Side-chain replacements in a minibinder against a cyanobacterial MPN domain protein

The starting design was an 85-residue minibinder that set its second helix, a strand and nearby loops against a largely helical face of its target, an MPN domain-containing protein from Cyanophyceae. All structures and binding outcomes described here were computed, with no measured affinities behind them.

Target sequence: MNLQISQQYLQQICQQVERHYPQESCGLLLGRVVAQVNCIVEIYPTENSWDEADLTAFAAVSGSASLGGSRRERYAIAPQTLLQVQRQARDRDLQIVGVYHSHPDHPASPSEFDRAIAWPQYSYLILSVLQGQVRDHRSWRLDEQHQFQEEKILYTNAAEIDKSL

Starting binder sequence: SLERLKRRLRELLRERYEDVTVEADGDLLIIRAKIPVGPGREEPASVEIDLDLFPADFSDAQFNYGNRPLALAAVAEKIAERRAR

At the centre of the interface, binder L53 rested against target L83, Q86 and W119, and binder L70 against target P79, L82, L83 and W119. Around them, the binder's P55 met W119 and P120, its A73 met P79 and Q80, and its Y65 lay across L67, F113 and I117. Binder Q62 touched I117 and hydrogen-bonded to the backbone of target A118. Acidic binder residues faced the target's arginines: D27 and D50 formed salt bridges with R90, and E77 with R87, while D50 also hydrogen-bonded to Q86. At each step, a script made replacements in the best binder so far, the incumbent, and the variant was compared with it.

In step 1, P69W was predicted to diminish binding sharply. The binder's proline, in the second helix, had only grazed target P79, and with tryptophan there the binder could not be placed reliably. The large indole ring may have lacked room, although no dependable contacts were available to show this. The starting design remained the incumbent.

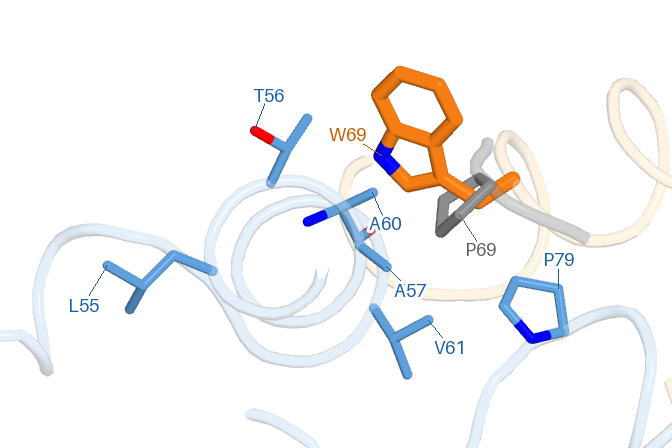
P69W near target V61 and P79, with the old side chain in gray, the new one in orange and target residues in blue. Each close-up shows one of several predicted models, with close polar atoms joined by dashes; the text goes by what most predictions agree on, which may be fewer bonds.

Step 2, L28F + D52L, also brought a large predicted drop in binding and was discarded. Binder L28, in the second strand, had brushed target R90, and D52, in a loop, had brushed Q86 and Q95. The variant's position on the target was uncertain, so neither new side chain's contacts could be read, and this step alone could not apportion the loss.

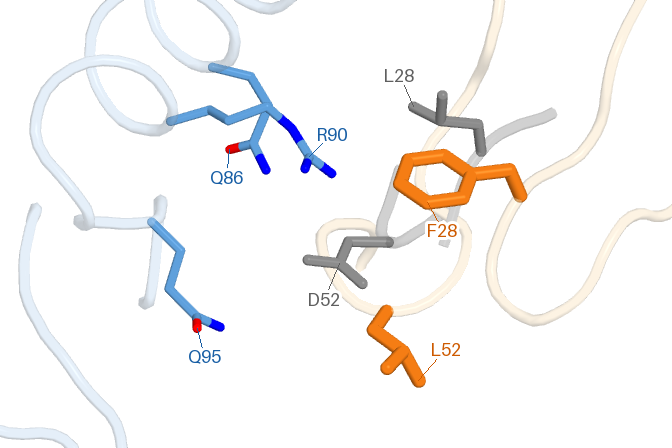
L28F + D52L beside target Q86, R90 and Q95, with the variant laid onto the earlier design's pose.

P69N, in step 3, was predicted to diminish binding, though less than tryptophan had. Asparagine made only glancing contact with target F58 and P79, where proline had glanced off P79. So small a change in contacts did not explain the loss; proline may have suited the local backbone or its nonpolar neighbours better than an amide did. It stayed in place.

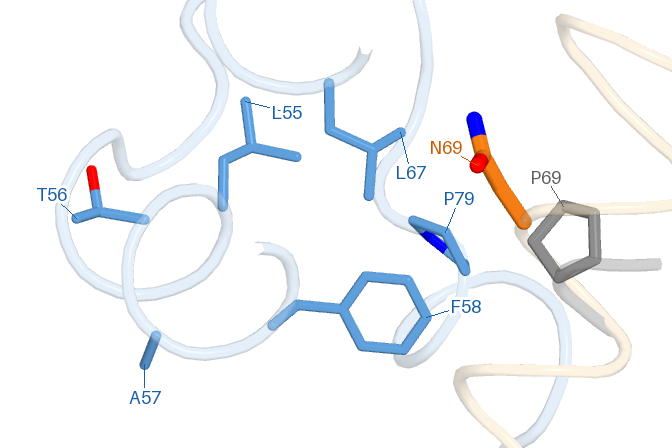
P69N with target F58, L67 and P79.

For L53F + L72A, in step 4, the prediction was a steep fall in binding. No trustworthy arrangement of the complex emerged, and the pair was dropped. Binder L53 had been seated among target L83, Q86 and W119, whereas L72, in the second helix, had made no lasting contact. Crowding by the rigid phenyl ring was the more obvious suspect, but shortening L72 could also have disturbed the binder's own fold.

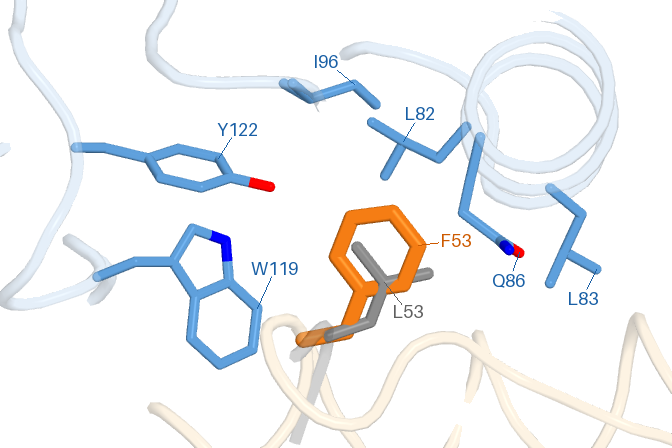
L53F among target L82, L83, Q86 and W119.

Step 5 introduced S59T + R82L, which was predicted to boost binding. In a binder loop, S59 had just reached target A116; threonine, with its extra methyl group, settled against target H146. Binder position 82, in the second helix, had no persistent contact as either arginine or leucine. Elsewhere, binder L70 lost its contact with W119 and A73 its contact with P79. The new histidine contact may have helped, but the two replacements were never separated. Both were carried forward in the new incumbent.

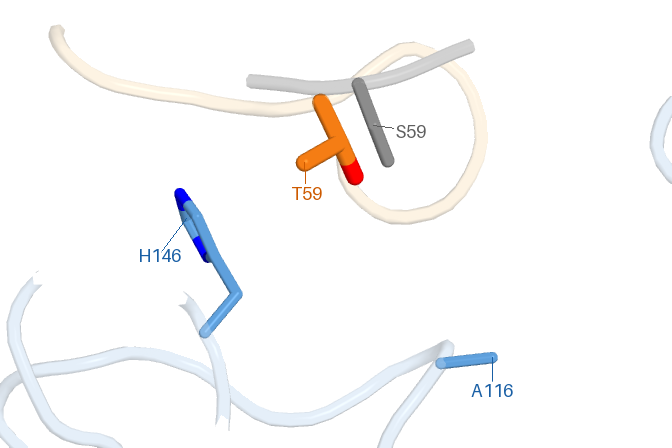
S59T beside target A116 and H146.

In step 6, D52L on its own was predicted to boost binding further, and the variant became the incumbent. Where aspartate had skimmed target Q86 and Q95, leucine lay firmly against Q95. A glutamine side chain has a nonpolar stem, and leucine could plausibly cover it without the cost of drawing a charge away from water. This result also cast suspicion on L28F in step 2, although the binder had changed in between.

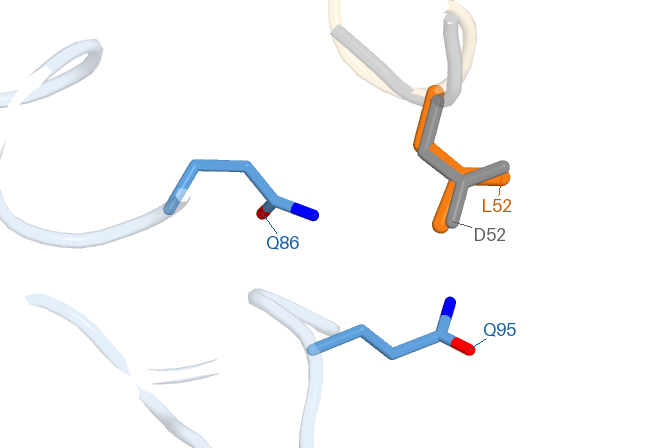
D52L beside target Q86 and Q95.

L52D + P69D, in step 7, was predicted to diminish binding greatly and was not kept. Restoring aspartate at binder position 52 gave up the Q95 contact for a faint touch on Q86. Binder P69, which in the incumbent now rested on target V61, gave way to an aspartate that only grazed P79. A new contact between binder Q62 and target W119 did not compensate. Undoing step 6 probably accounted for part of the loss, and a charge near valine and proline may have added to it.

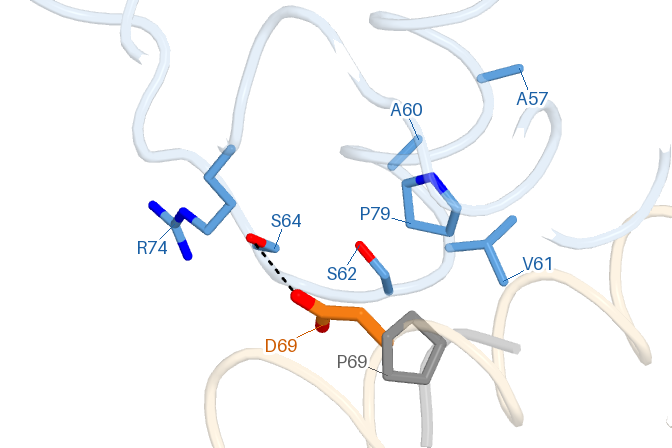
P69D with target V61, S62, R74 and P79.

Predicted binding again fell heavily in step 8, with L52F + Y65L. The phenylalanine exchanged target Q95 for I96 and Y122. In the second helix, Y65 had lain against target S62 and I117, but leucine scarcely reached I117. Binder Q62 gained contact with W119, while D50 lost its hydrogen bond to Q86 and L53 its contact with L83. The larger ring may have displaced its neighbours, or the missing tyrosine may have let the binder shift. The incumbent stood.

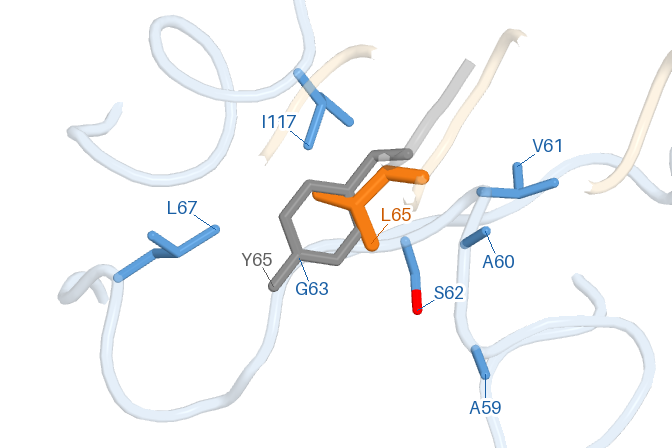
Y65L with target V61, S62, L67 and I117.

In step 9, L70F was predicted to diminish binding. The incumbent's leucine touched target P79, L82, L83 and, once again, W119; phenylalanine retained only P79 and L82. Binder A74 also came away from L83, although Q62 picked up W119. A flat ring seemed to fit this hydrophobic patch less well than a branched chain, and leucine was retained.

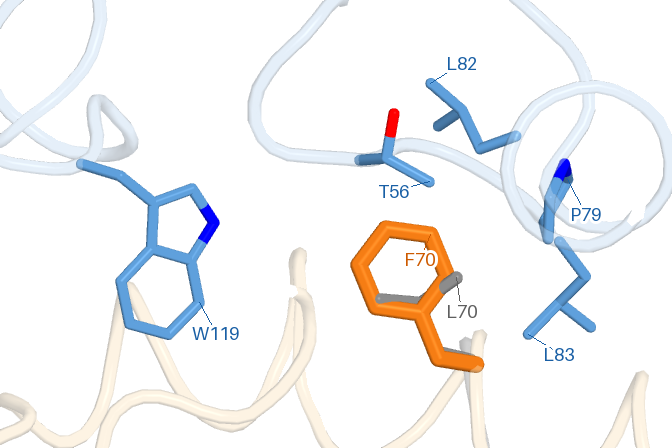
L70F against target P79, L82, L83 and W119.

Step 10, D27N + L28M, left predicted binding essentially unchanged and was not adopted. The neutral asparagine in the binder's loop gave up the salt bridge to target R90 and only brushed that arginine, as did methionine and the leucine it replaced. The D27 bridge therefore appeared dispensable, perhaps because binder D50 offered R90 another acidic partner.

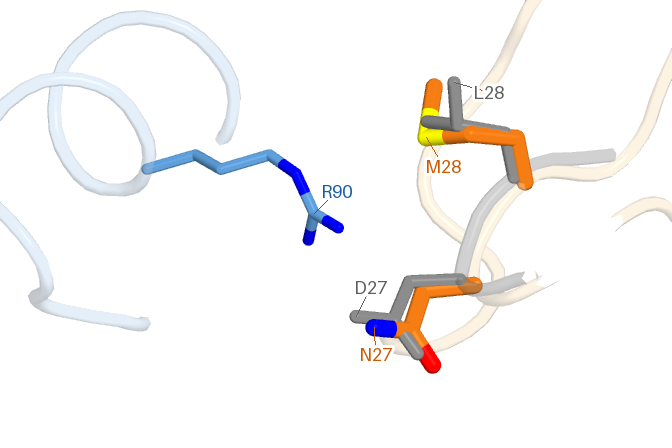
D27N + L28M beside target R90.

With P69D + L72M, in step 11, binding was predicted to diminish, and the incumbent was kept. Proline's close contact with target V61 gave way to light touches of aspartate on V61 and P79, while neither leucine nor methionine at binder position 72 engaged the target steadily. The aspartate was the likelier cause, in keeping with the other replacements of P69, though it was not tested alone.

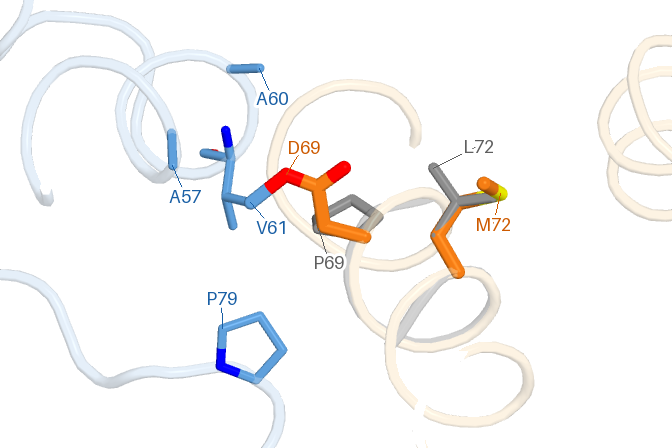
P69D + L72M with target A60, V61 and P79.

N64D, in step 12, made no appreciable difference to predicted binding. Neither side chain at this position in the second helix held a contact with the target, so the added charge presumably had little to act on. The replacement was not carried forward.

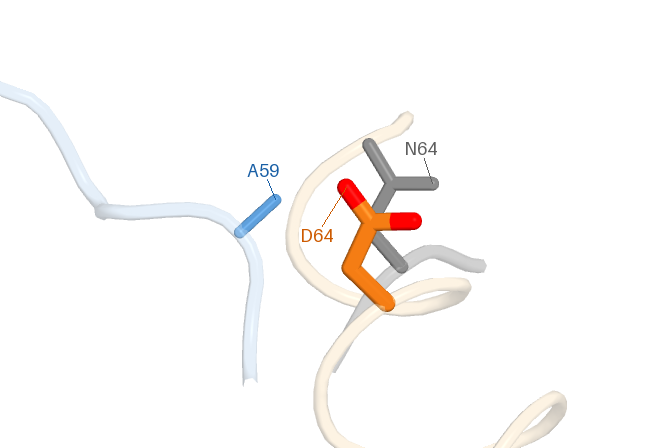
N64D near target A59.

Step 13 combined L53V + Y65L and was predicted to diminish binding severely. The shorter valine lost leucine's contacts with target L83, Q86 and W119 and merely grazed P120. Leucine at binder position 65 kept I117 but traded S62 for F58, and binder N67 gained contact with W119. Withdrawal from the central patch was a plausible cause, yet Y65L had also been part of the large loss in step 8, so either replacement could have been responsible. Both were discarded.

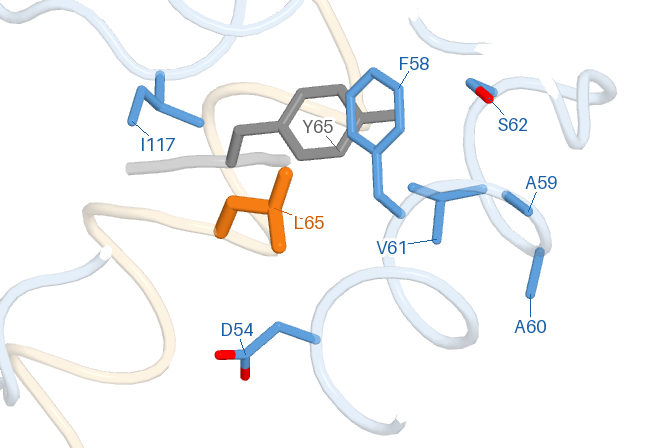
Y65L with target F58, S62 and I117.

L28R + L70I, in step 14, was predicted to leave binding about where it was. The new arginine lay against target R90, which leucine had only brushed, adding contact but bringing like charges together. Isoleucine kept target L82 and L83 while letting go of P79 and W119. Since phenylalanine had lost L83 and fared worse, that contact may have mattered particularly, though opposing effects within this pair could not be excluded. The incumbent was unchanged.

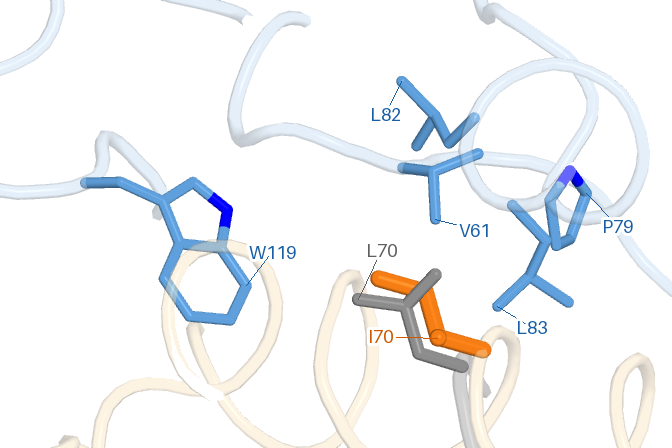
L70I with target P79, L82, L83 and W119.

In step 15, L51K had no clear effect on predicted binding and was not retained. Neither residue at this binder loop position made sustained contact with the target, and a contact gained between binder Q62 and target I117 brought no evident benefit.

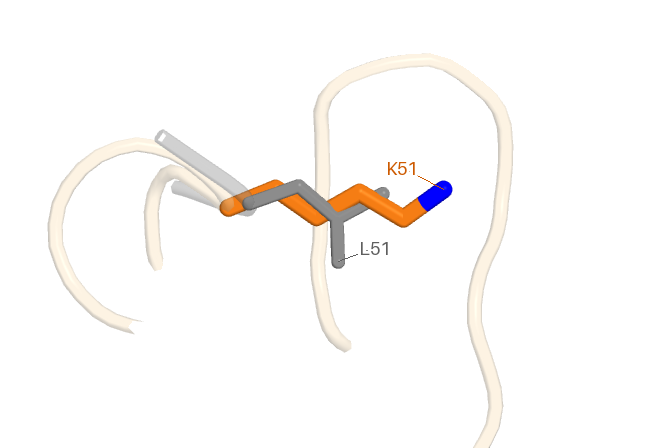
L51K, with no target residue close enough to be drawn.

The best design overall was thus the incumbent from step 6, carrying D52L + S59T + R82L. Together these were predicted to boost binding greatly over the start, with a confidently modelled interface, although T59 against target H146 was not among its steady final contacts.

Final binder sequence: SLERLKRRLRELLRERYEDVTVEADGDLLIIRAKIPVGPGREEPASVEIDLLLFPADFTDAQFNYGNRPLALAAVAEKIAELRAR

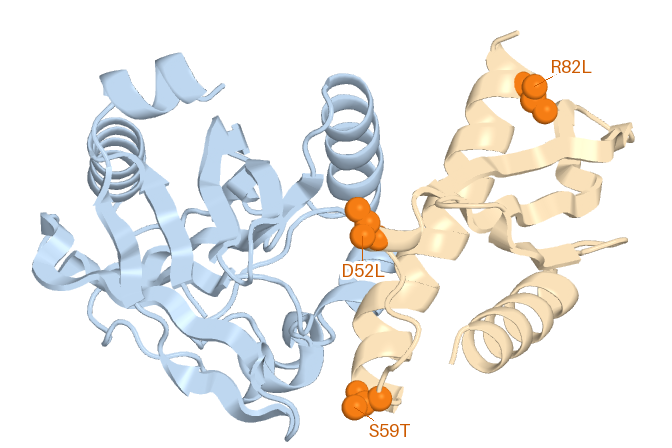
The whole final complex, with the target in pale blue, the binder in pale orange and side chains that differ from the start as orange spheres.

Against this target, the predictions favored medium-sized aliphatic side chains over the patch formed by target P79, L82, L83 and W119: leucine at binder position 53, and leucine or possibly isoleucine at 70. They also favored leucine at 52 against target Q95, proline at 69 against V61 and, on evidence from paired replacements only, tyrosine at 65 against S62 and I117 and T59 together with L82 in the binder. Binder D50 and E77 supplied acidic partners for target R90 and R87, and Q62 a hydrogen bond to A118, but none was tested by replacement. Binder positions 27, 51 and 64 appeared tolerant. The changes to avoid were polar or charged residues at 69, aspartate at 52, probably a shorter side chain at 53, and added aromatic bulk, since every variant with a new aromatic residue, at 28, 52, 53, 69 or 70, was predicted to bind less well.